Client: My target is a bacterial thiol reductase thioredoxin: MIYYPEDNIQQIGEFISANNDNKLVVCLCADWCNNCNDWKNPLIALSEKYPNDFFIWMDIERHSDMVSEVDLDTLPVLLVQKNNDIIFLGAVVPRVNTIIPLLETKHSVMRAYDPGIKQFLLDDYFNSLSISFAINR

My starting binder is this nanobody: QLQLVESGGGLVQAGGSMRLSCAASGSISGYVMGWHRQAPGKQRELVAAIFLRIESYDDSVKGRFTISRDNTKNTVYLQMNSLKVEDTAVYYCARRDKTRYDENTYWGQGTQVTVSS

Predicted structure:
Amino acid sequence: MIYYPEDNIQQIGEFISANNDNKLVVCLCADWCNNCNDWKNPLIALSEKYPNDFFIWMDIERHSDMVSEVDLDTLPVLLVQKNNDIIFLGAVVPRVNTIIPLLETKHSVMRAYDPGIKQFLLDDYFNSLSISFAINR
Amino acid sequence: QLQLVESGGGLVQAGGSMRLSCAASGSISGYVMGWHRQAPGKQRELVAAIFLRIESYDDSVKGRFTISRDNTKNTVYLQMNSLKVEDTAVYYCARRDKTRYDENTYWGQGTQVTVSS
Repeated sequence: MIYYPEDNIQQIGEFISANNDNKLVVCLCADWCNNCNDWKNPLIALSEKYPNDFFIWMDIERHSDMVSEVDLDTLPVLLVQKNNDIIFLGAVVPRVNTIIPLLETKHSVMRAYDPGIKQFLLDDYFNSLSISFAINR
Repeated sequence: QLQLVESGGGLVQAGGSMRLSCAASGSISGYVMGWHRQAPGKQRELVAAIFLRIESYDDSVKGRFTISRDNTKNTVYLQMNSLKVEDTAVYYCARRDKTRYDENTYWGQGTQVTVSS
């Protein structure tokens, strides 16, 4: 299953808060980009083969605040992260065979910089809880 | 209210070049700017888009057209090289305002490009 920050903030926040060893897989894309449009269905199908990992489709226009530290010269961009270990951050070709090894990697050989996306998603989740409590209470 | 004004269209021979400009009455920084075209009897189609440093092109124009912008002048450009008769259309500048929950598109009036053989 693939999740969207604009629709699924609770599910995303709960996955991140569980602090497990499963992978956060974030695809950074735009709906006007042909490579992105070709990539979405293959990525959804891949997410069904890795049900313990959490797959996010992040529209870079809607969430431009969350991606300010990412090099977006070429789309799609993929983030694969386990806890605080950035296994991969970079542009990818839209083929599942190129990312399967990243999903099966336990540890990065070389540490990539942390773009802060996980923290933005977590902050967004906690902010949504505060607003929800104010409205309901 | 945002206004977009295209210029630079006209008549050009096949194989020639032309540069379109789009002057915006407001900021273009942080928005998707795009060029669309509509040939007679056809649907309007996206030709090129630019967001931050990302450029995207329709396959029919890759390698021939280049989108660029100057954020300080609030202006977007389309450099069209190796023009074909099939490129004949009205070209529209667009700004896409896409937020977390909503989206809107602002359009210019269009500029005619005619490619003669």

Where do they meet?

Consultant: Mostly along target loops. Target W32, I60, L72 and L75 offer a hydrophobic patch to the binder's CDR2, while CDR3 meets a charged region that includes target D31, D59, R62, D65 and D124. Numbering is sequential along each chain, not an antibody scheme. All structures and binding effects here are a model's plausible guesses, not measurements.

Client: Each trial is compared with the best design so far, the baseline. Suppose someone swaps in Y57N. Is that an upgrade?

Consultant: No, the prediction is more of a wash. In CDR2, Y57 only grazes target N34, while asparagine makes a backbone hydrogen bond to it. That brings no clear benefit, so tyrosine stays.

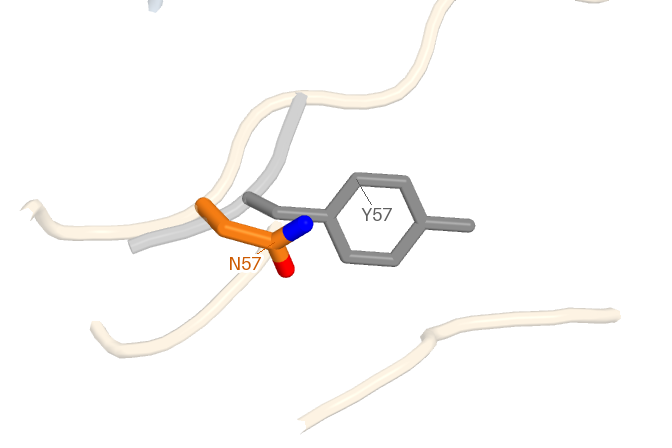
Y57N is shown with no target residue near enough to draw; close-ups show the old side chain in gray, the new in orange and target residues in blue. The close-ups each come from a single predicted structure, whose polar contacts are dashed; only those that persist from model to model count as bonds in the text.

Client: Could you check whether I54Y gives the target a stronger partner?

Consultant: No, a far weaker one is predicted. I54 in CDR2 nestles against target W32, L72, D73 and L75. With tyrosine, the binder has no reliable placement, perhaps because the ring is too large for that space.

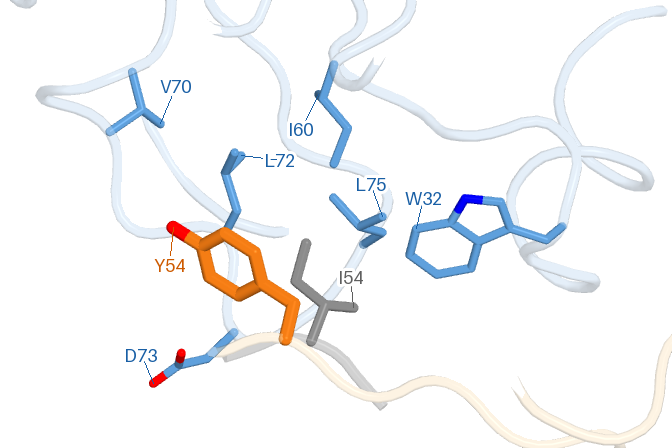
I54Y is shown with target W32, I60, V70, L72, D73 and L75.

Client: Tell me if T99N+E103Y compromises binding.

Consultant: Yes, predicted binding is compromised. Both CDR3 residues engage target R62, T99 through a backbone hydrogen bond and E103 through a salt bridge. The mutant's pose is uncertain. Losing the charge pair may matter, but the two effects can't be separated.

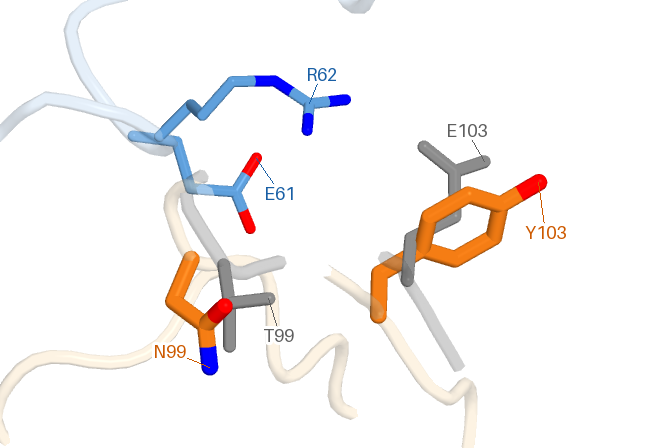
T99N+E103Y is shown with target E61 and R62.

Client: Should I expect K98Y to leave binding intact, or change it?

Consultant: Expect a change, much for the worse. K98 in CDR3 forms salt bridges with target D31 and D59 and lies against E61 and R62. Tyrosine has no charge to offer those acids, which may be why no convincing complex emerges.

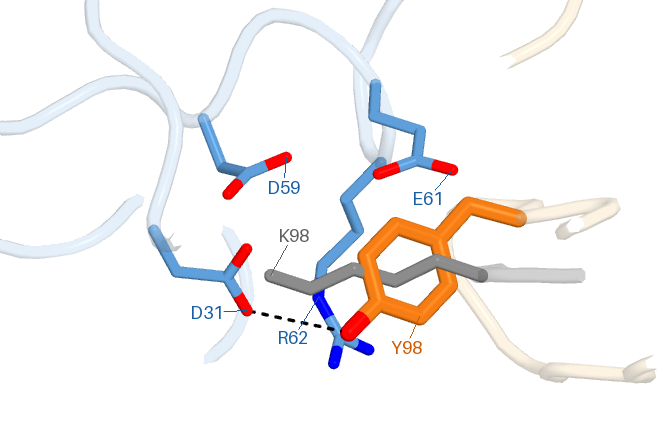
K98Y is shown with target D31, D59, E61 and R62.

Client: Would swapping in S56W+K98Q be an upgrade?

Consultant: No, a large predicted downgrade. S56 in CDR2 rests on target W32 and hydrogen-bonds to its backbone. Tryptophan could crowd that spot, while glutamine removes the charge at binder position 98. With no dependable pose, either or both could be responsible.

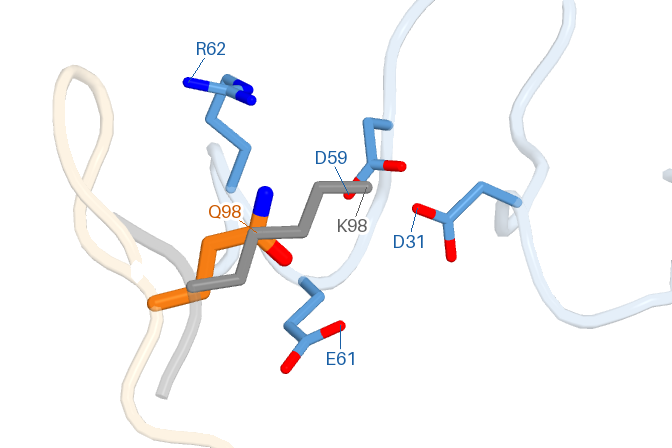
K98Q is shown with target D31, D59, E61 and R62.

Client: Does R100Y+D102A make a stronger partner than the baseline?

Consultant: No, a far weaker one in the model. In CDR3, R100 pairs with target D65 and D124, hydrogen-bonds to R62 and H63, and touches E6, whereas binder D102 only brushes target R62. The mutant can't be placed reliably. Losing the arginine is the likelier cause, though it isn't isolated.

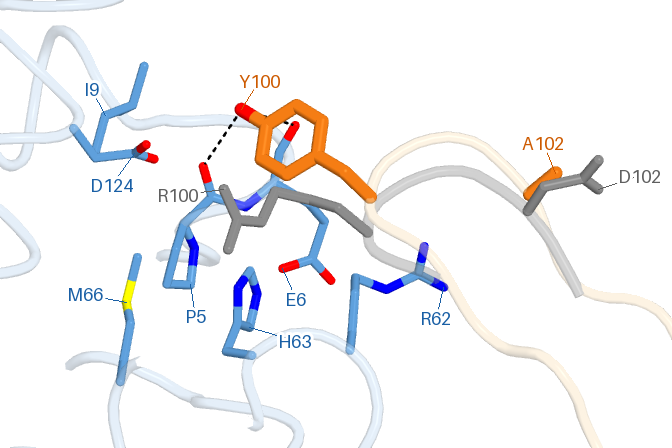
R100Y+D102A is shown with target residues including E6, R62, H63 and D124.

Client: Tell me whether K98N compromises binding.

Consultant: Yes, severely, by prediction. Asparagine is polar but short and neutral, and it leaves the pose unresolved. Taken with the tyrosine result, this suggests that target D31 and D59 need a positive charge with lysine's reach.

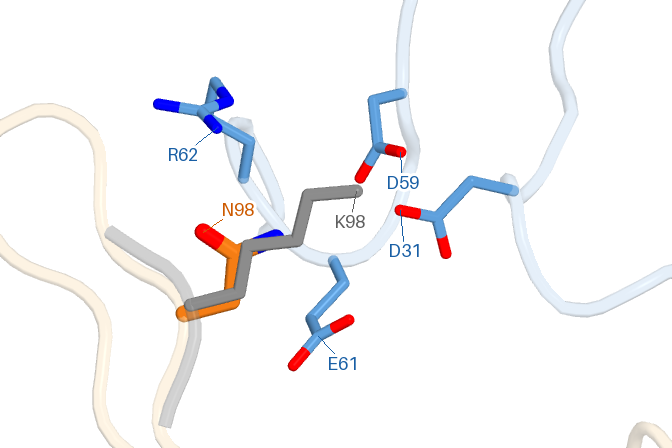
K98N is shown with target D31, D59, E61 and R62.

Client: Should I expect S56W+T99D to change binding?

Consultant: Yes, the computed change is much for the worse. It puts bulk where serine meets target W32, and an acid where threonine bonds to target R62. No trustworthy pose results. Both pairs containing S56W fare badly, which casts suspicion on it without proving it responsible.

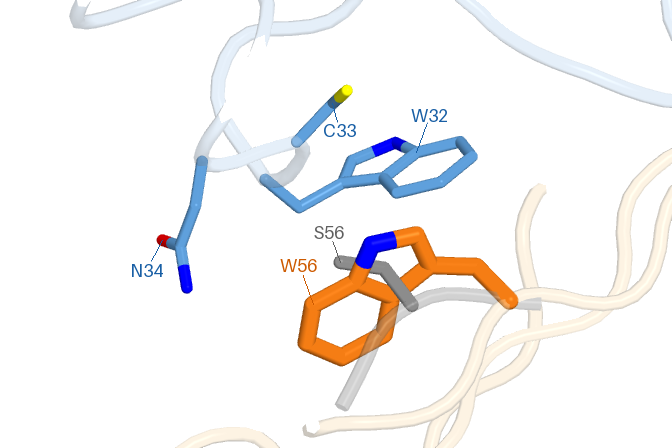
S56W is shown with target W32, C33 and N34.

Client: Suppose T99Y goes in. Is that an upgrade?

Consultant: No, a predicted wash. Tyrosine gives up the backbone hydrogen bond to target R62 but leans on target D65 and hydrogen-bonds to it. Meanwhile, binder R100 loses its hold on target H63. The gains and losses plausibly cancel, and the starting design remains the baseline.

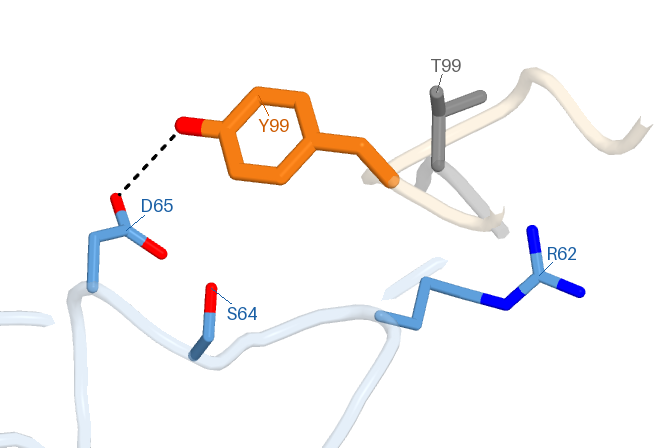
T99Y is shown with target R62, S64 and D65.

Client: Could you check whether L52R makes a stronger partner?

Consultant: Yes, a stronger one is predicted, and L52R enters the baseline. Leucine at this CDR2 position just skims target L72, while arginine also reaches toward target S64, V67, S68 and V70. A long polar side chain may suit that stretch, though such light contacts don't establish the reason.

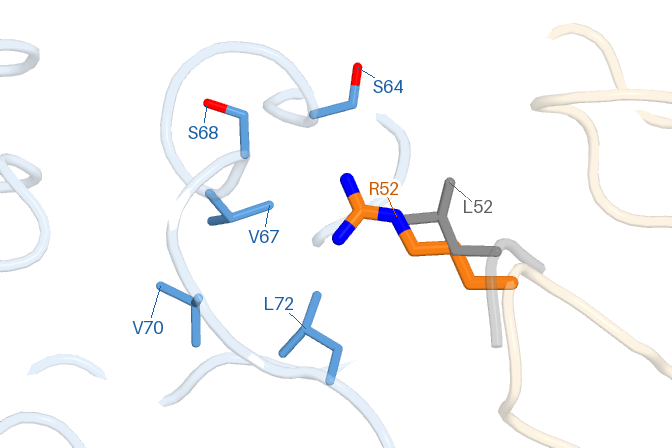
L52R is shown with target S64, V67, S68, V70 and L72.

Client: Tell me if S56P compromises binding.

Consultant: Yes, modelled binding suffers. Proline still sits against target W32 but can't donate the hydrogen bond to its backbone. Binder L46 and A49 also lose contact with that tryptophan, and binder Y57 loses a backbone hydrogen bond to target N34. The rigid ring may distort the surrounding backbone.

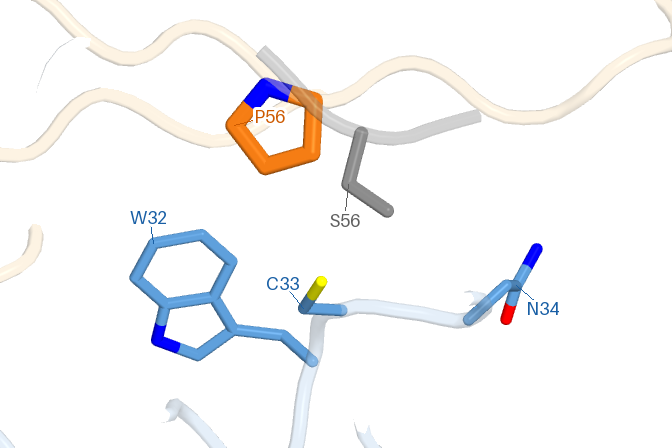
S56P is shown with target W32, C33 and N34.

Client: Should V32A+S56G leave binding intact, or change it?

Consultant: Change it, for the better, the model predicts, so both join the baseline. In CDR1, alanine keeps valine's contact with target E61 but drops the one with target W32. Glycine gives up serine's hydrogen bond and hardly meets that tryptophan. Elsewhere, binder F51 gains packing against target E61, and binder R52 against target L72. Smaller residues may let their neighbours settle closer, but neither mutation can be credited alone.

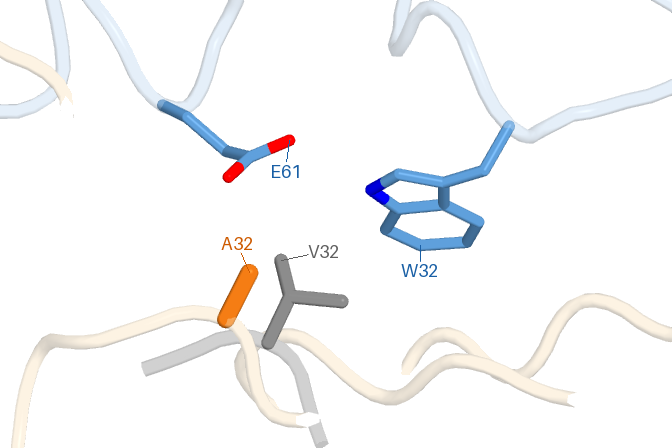
V32A is shown with target W32 and E61.

Client: Suppose someone adds E55R+T99L. Would that be an upgrade?

Consultant: No, the model calls it a wash, and neither is kept. Position 55 in CDR2 only grazes target W32 with either charge. Leucine preserves the backbone hydrogen bond to target R62, although binder R100 loses contact with target E6.

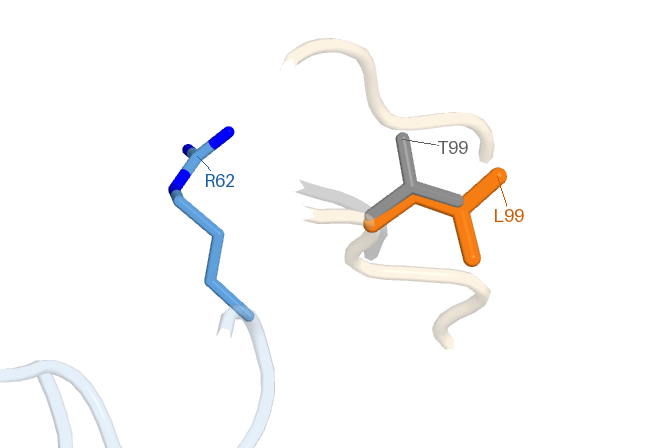
T99L is shown with target R62.

Client: Does T99I give the target a stronger partner?

Consultant: No, a weaker one is expected. Isoleucine loses the backbone hydrogen bond to target R62, and binder R100 no longer lies against target E6 and H63. Unlike leucine, it fails to keep that bond, and unlike tyrosine, it finds no replacement, which may explain the difference.

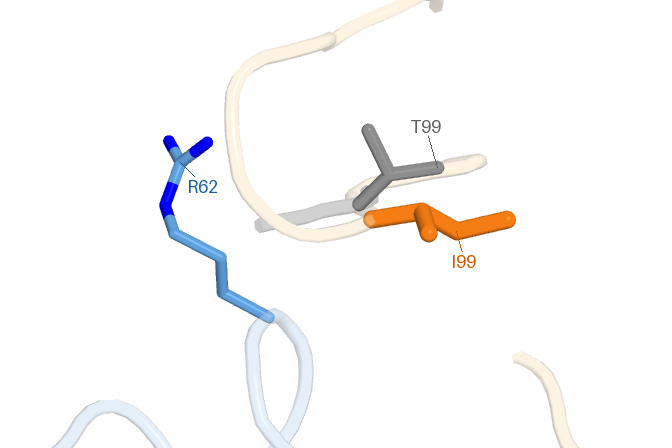
T99I is shown with target R62.

Client: Tell me if I50L compromises binding.

Consultant: No, predicted binding is intact. Neither side chain makes a lasting contact with the target from this CDR2 position, so a conservative swap probably has little to alter. I50 stays.

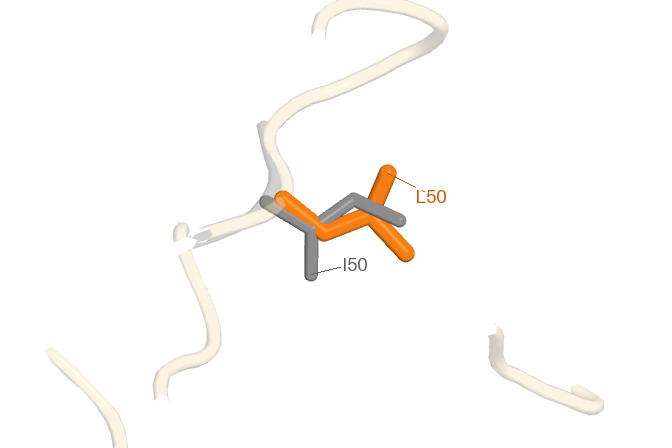
I50L is shown with no target residue close enough to draw.

Client: Should I expect I54V to leave binding as it is?

Consultant: Expect a change for the better, and it joins the baseline. Valine meets the same target residues as isoleucine: W32, L72, D73 and L75. The contacts alone don't explain the gain. A tight space favoring a smaller hydrophobic group would fit both this result and that of I54Y.

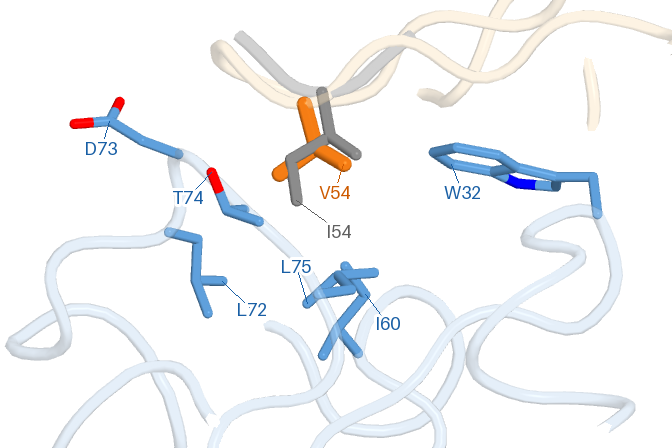
I54V is shown with target W32, I60, L72, D73, T74 and L75.

Client: Suppose R52L restores the original leucine. Is that an upgrade?

Consultant: No, a large computed downgrade, so arginine stays. In this baseline, R52 hydrogen-bonds to the backbone of target V67 and V70 and rests against L72. Leucine keeps only the L72 contact, which suggests that those hydrogen bonds supply much of arginine's value.

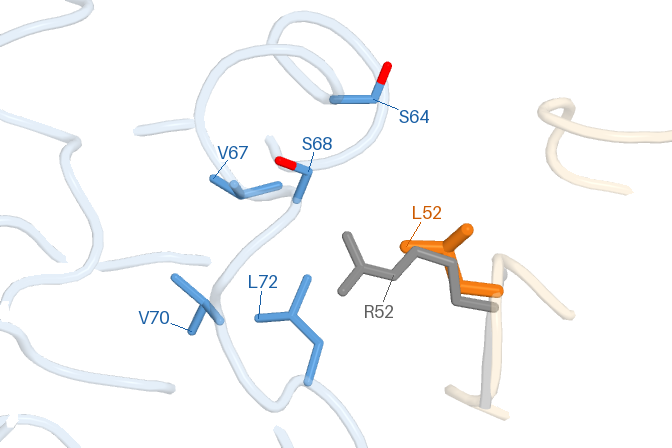
R52L is shown with target S64, V67, S68, V70 and L72.

Client: Could you check whether R96K makes a stronger partner?

Consultant: No, the prediction is a weaker one. Both residues form a salt bridge from CDR3 to target D31, so the contacts leave the loss unexplained. Arginine's longer reach and broader charged group may offer better geometry.

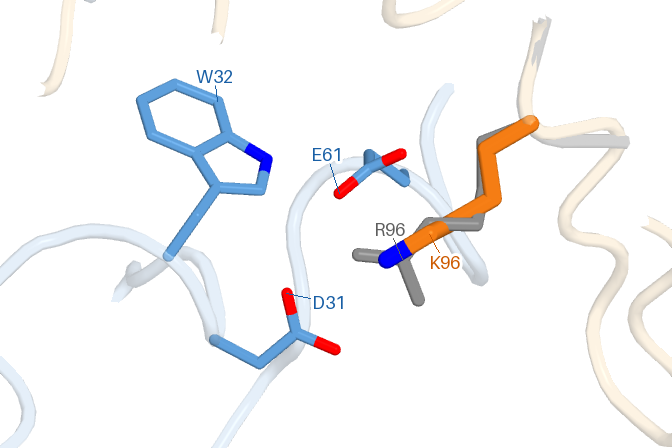
R96K is shown with target D31, W32 and E61.

Client: Which design comes out best overall?

Consultant: The one carrying V32A+L52R+I54V+S56G. It is predicted to bind far better than the start, with a confidently modelled interface. Its sequence is: QLQLVESGGGLVQAGGSMRLSCAASGSISGYAMGWHRQAPGKQRELVAAIFRRVEGYDDSVKGRFTISRDNTKNTVYLQMNSLKVEDTAVYYCARRDKTRYDENTYWGQGTQVTVSS

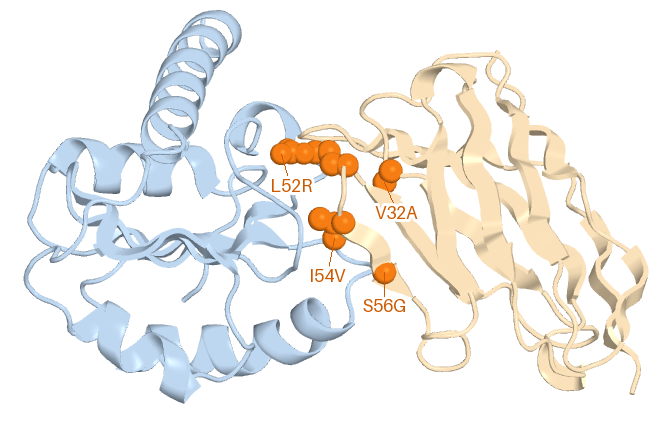
The whole final complex is shown with the target in pale blue, the binder in pale orange and the side chains that differ from the start as orange spheres.

Client: So what does this target want from a binder?

Consultant: The predictions favor a close hydrophobic fit around target W32, supplied by binder L46, A49, F51 and a compact valine at 54. They also favor alanine at binder position 32 together with glycine at 56. Beside that patch, binder R52 donates hydrogen bonds to the target backbone, and binder R53 pairs with target D71 and D73.

In CDR3, they favor long, positive side chains facing the target's acids: R96 for D31, K98 for D31 and D59, and R100 for D65 and D124. Binder E103 supplies the opposite charge for target R62. The case for R100 and E103 rests on contacts and paired mutations.

On the binder, the predictions argue against a bulky ring at 54, a neutral residue at 98, leucine at 52, lysine at 96, isoleucine at 99, and proline or possibly tryptophan at 56. Positions 50, 55 and 57 appear to tolerate the mutations tried, without any clear gain.